Edits to a minibinder against a Rieske protein

The target is a Rieske (2Fe-2S) protein from Carboxylicivirga, or possibly one domain of it.

Target sequence: MGTNFRQMKKPIYLFIVFISLSCSKDSVEIIPNIKFNASINLDNPQYAGSNPFIIRPGGTNRYVGINGVVVFEVSSSEFYAFDLMCTHQHEKTGAFFVDFDNIGDVVLVCPECQSEFNVAAEYGSIIKGPAKWPLKRYQTSVSGNTLRIWN

Starting binder sequence: SVLEELERAIRAQERQRPVLERIFREAREAAAREGEPGVAKELKQLLFAIAHKAMAGFSREERQRVMDRFVALIAGMSSEELARIVERLYRAFQ

Modelled complex:
């Protein structure tokens, strides 16, 4: 029993290495956890005429999510914000894109895998696969006409 | 009442009718599943979408005033009560 236990220490070291590699892959694959803090003027004509609306990285919002953010206004004090990156792992592991086919529609459709997501749902729920995870939701707060979105 | 305001907005909305038709179809399908877990939450979210599409021509201030009252009105409703709201608003859509 002691000899087998000491032999297992060497195999345990090898198993720990394999486990570490496996854990690294599991932690990376869907939506990277990128920090940002964006401020949005809700009176901006670019956003005032639609719900939901899309915020792309660039200009005054150089960093807003990974692929941009879709915002759905529930009320004066309640907003949902989701990354525009699809949660389905396509053949190439990397940035996945969901494009909004119709401004004013509450359903995002991924152009690559055809997964559908409800952005009027609090957690960006899946309507139709192959995606298995809802959209990545970001934090929001409103003060006056300024919407803050961050991760 | 806030429901009468929404009914008027629905009847007047022309540009968003295709989107409203899709959302109403989903809402009525969900209402047919009343009593199942999560249906009340699903109906509220679909009703929020209906209300916002109906008011697409409104100013943001007007939409927010109506939505603040609508959210308060339906916050405590059961799936059965929410299903009746869906049917009432759908009658205005037809």
């Amino acid at each position: 029993m002691g000899t087998n236990f000491r032999q297992m220490k060497k195999p345990i070291y090898l198993f720990i290495v394999f486990i570490s590699l496996s854990c690294s892959k599991d932690s990376v694959e869907i939506i990277p956890n990128i920090k940002f803090n964006a401020s949005i003027n809700l009176d901006n004509p670019q956003y005032a005429g639609s719900n939901p609306f899309i915020i792309r990285p660039g200009g005054t919002n150089r960093y807003v999510g990974i692929n941009g953010v879709v915002v759905f206004e529930v009320s004066s004090s309640e907003f949902y914000a989701f990354d525009l990156m699809c949660t389905h792992q396509h053949e190439k592991t990397g940035a996945f894109f969901v494009d909004f086919d119709n401004i004013g529609d509450v359903v995002l459709v991924c152009p690559e895998c055809q997964s559908e997501f409800n952005v009027a749902a609090e957690y960006g729920s899946i309507i139709k696969g192959p995606a298995k995870w809802p959209l990545k939701r970001y934090q929001t707060s409103v003060s006056g006409n300024t919407l803050r979105i961050w991760n | 009442s806030v429901l009468e305001e929404l009914e008027r907005a629905i009847r007047a909305q022309e540009r968003q009718r295709p989107v409203l038709e899709r959302i109403f179809r989903e809402a009525r399908e969900a209402a047919a599943r009343e009593g199942e877990p999560g249906v009340a939450k699903e109906l509220k979210q679909l009703l929020f979408a209906i209300a916002h599409k109906a008011m697409a021509g409104f100013s943001r201030e007007e939409r927010q005033r109506v939505m603040d009252r609508f959210v308060a009105l339906i916050a405590g409703m059961s799936s059965e009560e929410l299903a009746r709201i869906v049917e009432r608003l759908y009658r205005a859509f037809q």

All structures and outcomes here are computed predictions, and none has been tested by experiment.

Trial 1. In the starting binder, D68 on helix 4 hydrogen-bonds to the side chain and backbone of target S76. What does D68L do? Result: Computed binding goes down sharply, and the binder has no reliable placement on the target. Leucine's side chain cannot form hydrogen bonds, which probably explains the loss.

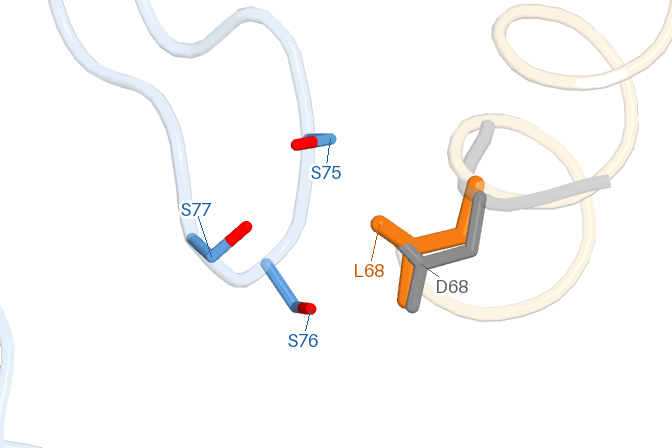
D68L laid onto the earlier pose near target S75, S76 and S77, with the old side chain gray, the new one orange and target residues blue. These views use one predicted model apiece and draw its polar contacts as dashes; the description keeps to bonds found in a majority of the models.

Trial 2. Binder V71, also on helix 4, only grazes target V74 and S75. How does V71S fare? Result: The edit is predicted to be highly damaging, leaving the binding mode uncertain. Such light contact does not explain this, though valine may provide nonpolar packing that serine cannot.

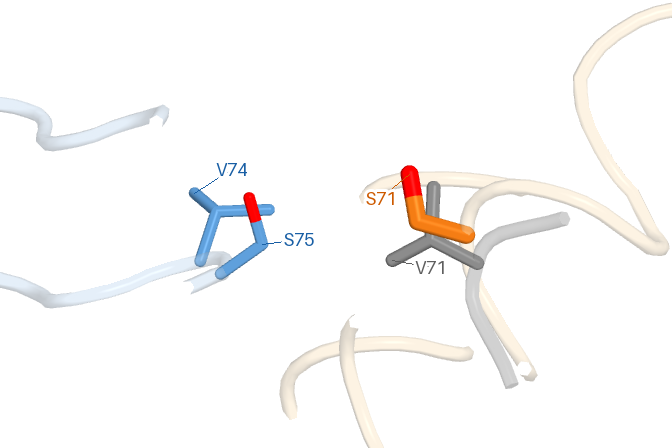
V71S beside target V74 and S75.

Trial 3. On binder helix 3, F48 rests against target F72 and V74. What follows from F48I? Result: The edit is expected to enhance affinity, and this variant becomes the current lead. I48 keeps both partners, while binder R60 and R63 lose hydrogen bonds to the backbone of target L42 and A48, respectively. A smaller hydrophobic side chain may fit this nonpolar strand surface more comfortably.

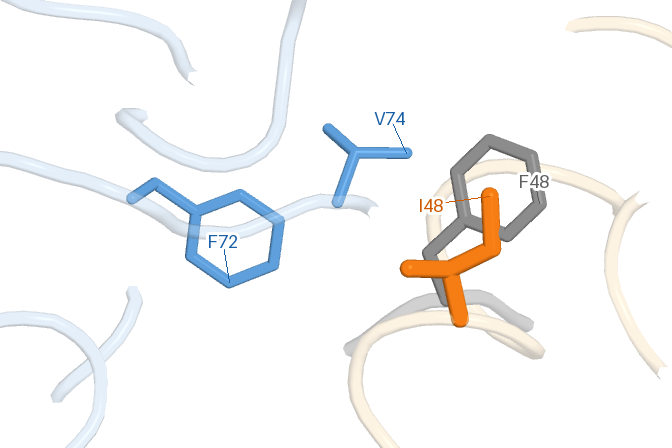
F48I with target F72 and V74.

Trial 4. Binder Q45, on helix 3, lies against target A121. What is the effect of Q45I? Result: The variant badly underperforms the current lead in silico, and no dependable complex emerges. This target loop may need a flexible, polar neighbor, whereas isoleucine is nonpolar and bulky near the backbone.

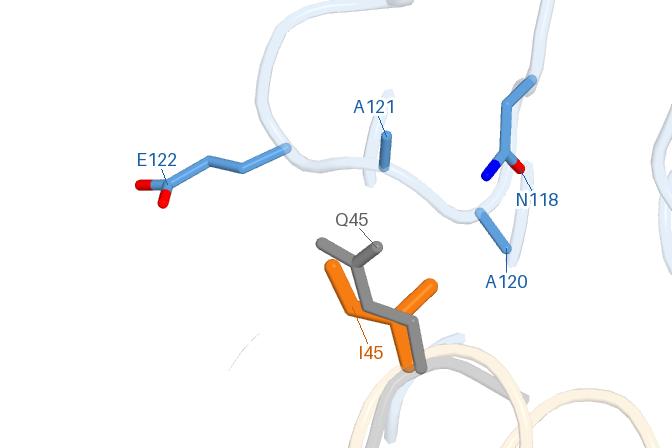
Q45I among target N118, A120, A121 and E122.

Trial 5. In the current lead, R63 on helix 4 forms a salt bridge with target E73. How does R63K compare? Result: It is expected to reduce affinity greatly, and the binder's position becomes unclear. Lysine keeps the positive charge, so arginine's reach or its broad hydrogen-bonding tip probably matters.

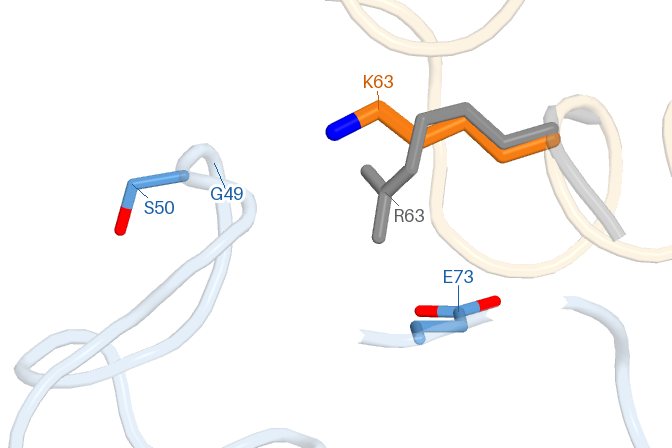
R63K overlaid on the earlier pose, with target G49, S50 and E73.

Trial 6. Binder R60, on helix 4, touches target L42, forms a salt bridge with D43 and hydrogen-bonds to N145. What happens with R60K? Result: Computed binding goes down. K60 retains the links to target D43 and N145 but no longer meets L42, suggesting that arginine contributes packing as well as charge.

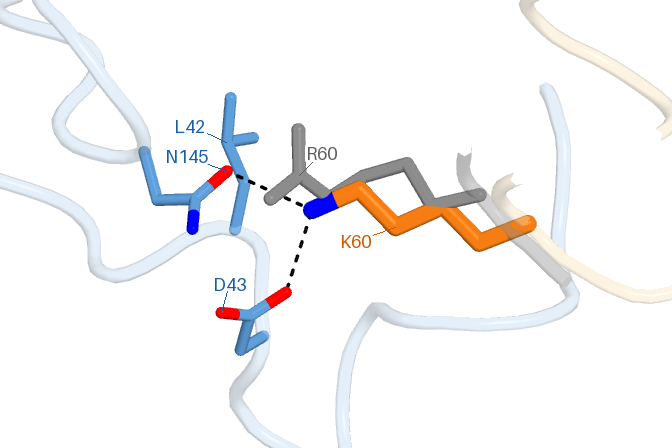
R60K near target L42, D43 and N145.

Trial 7. From helix 3, binder H52 hydrogen-bonds to target N51 and the backbone of E73 and V74, and also leans on E73. What does H52E bring? Result: The edit is predicted to be severely damaging, with no trustworthy bound arrangement. Glutamate likely disrupts the hydrogen bonds and adds an unfavorable negative charge beside target E73.

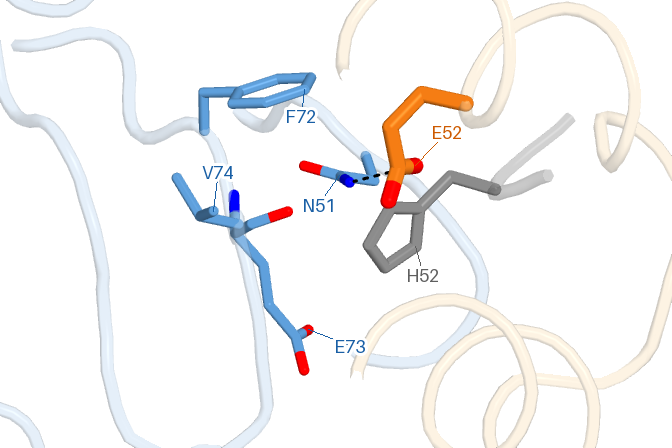
H52E with target N51, F72, E73 and V74.

Trial 8. Binder D68 still hydrogen-bonds to the side chain and backbone of target S76. How does D68S perform? Result: Computed binding falls steeply, and the binder cannot be placed with confidence. Since polar serine fares poorly just as leucine does, the site seems to need aspartate's carboxylate or its reach.

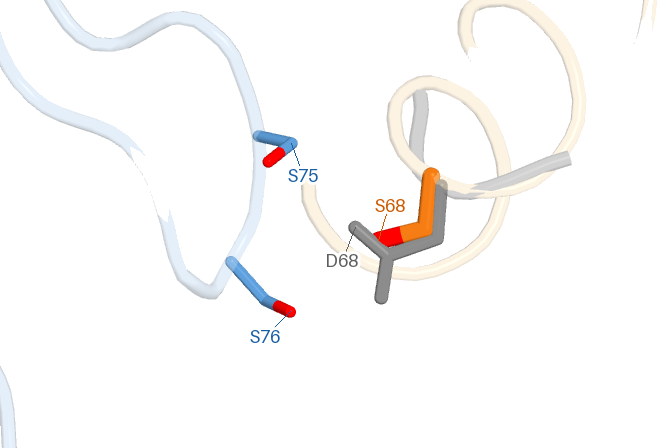
D68S superimposed on the earlier pose, beside target S75 and S76.

Trial 9. Binder M67, on helix 4, makes only faint contact with target V74 and S75. What comes of M67L? Result: A large drop in affinity is expected, and no well-defined complex is predicted. The contacts offer no clear explanation, although leucine's particular shape may fit poorly here.

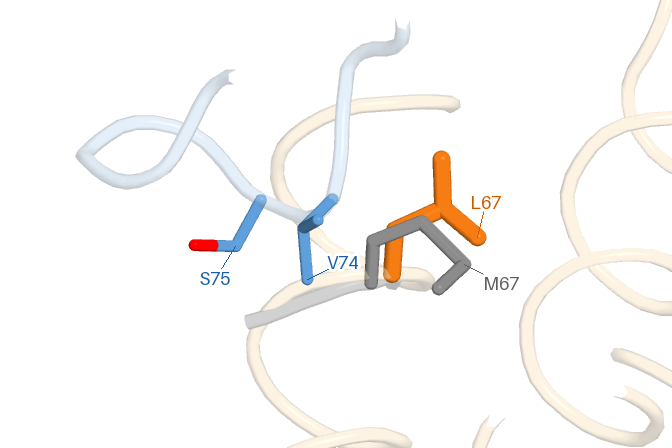
M67L laid onto the earlier pose, with target V74 and S75.

Trial 10. On helix 4, binder Q64 hydrogen-bonds to target E73 and sits against S76. What does Q64L do? Result: The edit is predicted to be advantageous and joins F48I in the current lead. L64 nestles against target E73 and S75. Binder R60 gains a salt bridge with target E73 and shifts its packing from L42 to A48. Binder H52 gains packing against target N51 but loses its hydrogen bonds to the E73 and V74 backbone. Leucine may supply useful packing while freeing target E73 to pair with the arginine.

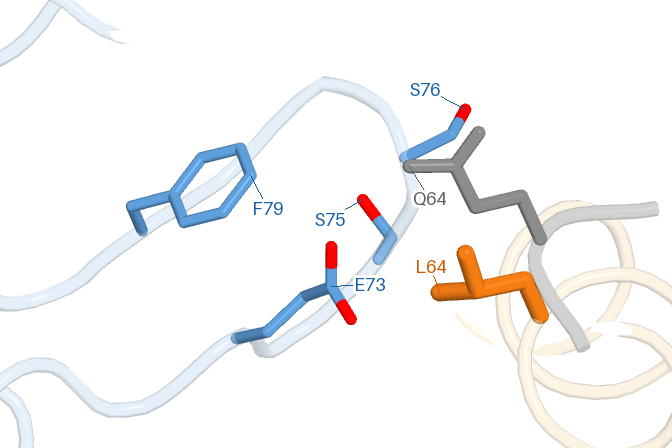
Q64L among target E73, S75, S76 and F79.

Trial 11. Binder R63 now touches target N51 as well as forming its salt bridge with E73. How does R63N fare? Result: In silico, it underperforms by a wide margin. N63 has no lasting contact with the target, and binder R60 loses its packing against target A48, although binder K53 gains a salt bridge with target D105. Asparagine is short and neutral, and together with R63K this points to a need for both arginine's charge and its shape.

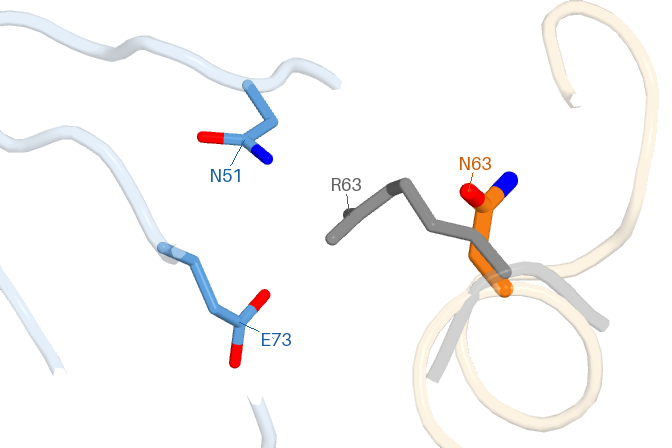
R63N beside target N51 and E73.

Trial 12. In the current lead, Q45 just brushes target A121 and E122. What is the effect of Q45E? Result: Computed binding goes up, and the edit is carried forward. E45 presses against target A121 and hydrogen-bonds to the backbone of E122, despite that residue's nearby negative charge. The hydrogen bond, which an isoleucine side chain cannot make, plausibly helps outweigh the repulsion.

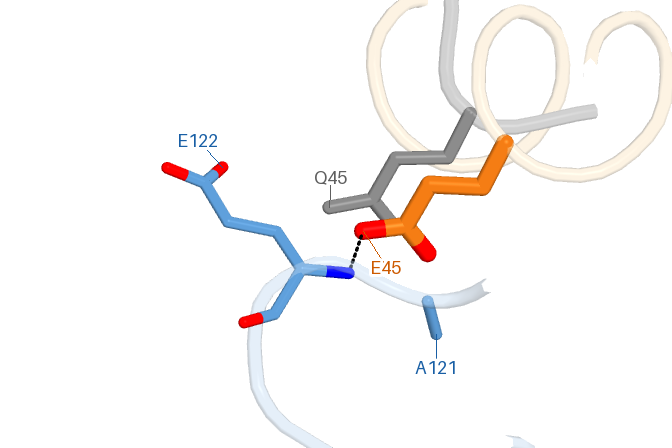
Q45E with target A121 and E122.

Trial 13. Binder V19, on helix 2, lies against target G104. What happens with V19A? Result: The edit is predicted to be tolerated, with essentially no change, and the current lead keeps valine. A19 makes no consistent target contact, so this packing probably contributes little.

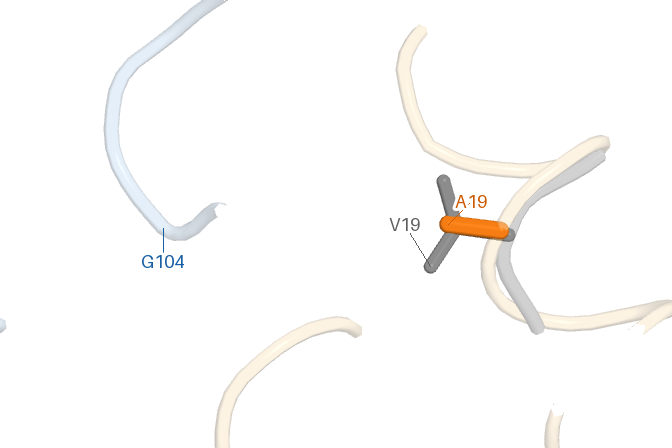
V19A next to target G104.

Trial 14. Binder M67 still only skims target V74 and S75. How does M67I compare? Result: The variant outperforms the current lead in silico and replaces it. I67 touches the same residues just as lightly. Elsewhere, binder V19 gains packing and R22 a salt bridge, both with target D105. Binder H52 gains a hydrogen bond to target N51 and loses packing against F72, while binder R63 stops resting on target N51. The contacts at position 67 do not explain why isoleucine and leucine differ. Their branching might seat the helix differently, but the two edits are also made in different leads.

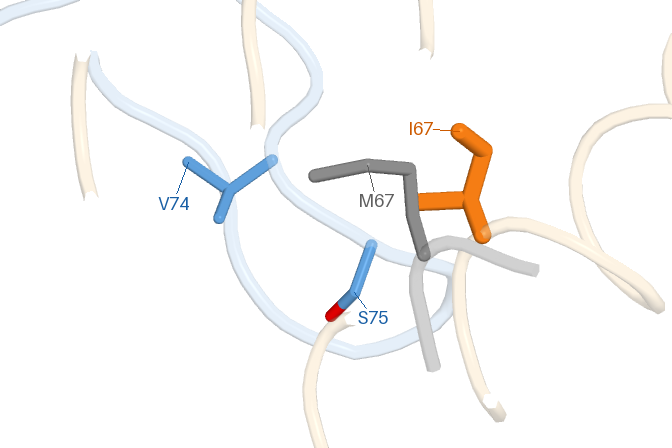
M67I beside target V74 and S75.

Trial 15. Binder K53, on helix 3, hydrogen-bonds to the backbone of target N51 and G104. What follows from K53D? Result: The edit is expected to reduce affinity and is not kept. D53 merely rests against target G104. Aspartate cannot donate hydrogen bonds to backbone carbonyls as lysine does, which likely accounts for the decline.

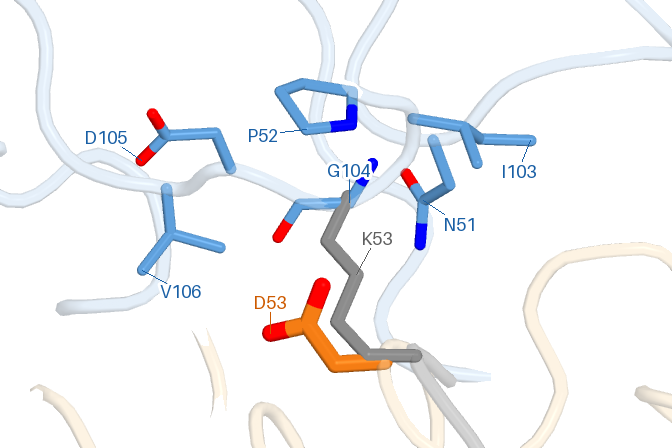
K53D among target N51, P52, I103, G104, D105 and V106.

The best design overall carries Q45E, F48I, Q64L and M67I. It far outperforms the starting design in silico, and its interface is predicted with confidence.

Final binder sequence: SVLEELERAIRAQERQRPVLERIFREAREAAAREGEPGVAKELKELLIAIAHKAMAGFSREERLRVIDRFVALIAGMSSEELARIVERLYRAFQ

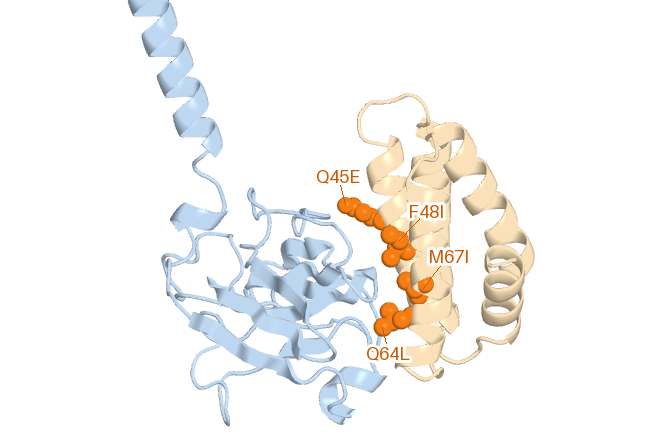
The final complex, with the target pale blue, the binder pale orange and the side chains that differ from the start as orange spheres.

Against this target, the predictions favor an interface carried mainly by binder helices 3 and 4, with aliphatic side chains facing the target strand from F72 to S75. Isoleucine is preferred at binder positions 48 and 67, leucine at 64 and valine at 71. Positions 67 and 71 are sensitive despite their light contact, whereas position 19 tolerates alanine.

Around that patch, the predictions favor specific polar partners: binder R60 and R63 for target E73, binder H52 for target N51 and the strand backbone, and binder D68 for target S76. The target's loop backbone appears to suit a hydrogen-bond acceptor at binder position 45 (glutamate) and a long donor at 53 (lysine). The binder edits to avoid are acidic residues at 52 or 53, isoleucine at 45, leucine at 67, serine at 71, leucine or serine at 68, and asparagine at 63. Even lysine, with the same charge, is predicted to be a poorer choice than arginine at 60 and especially at 63.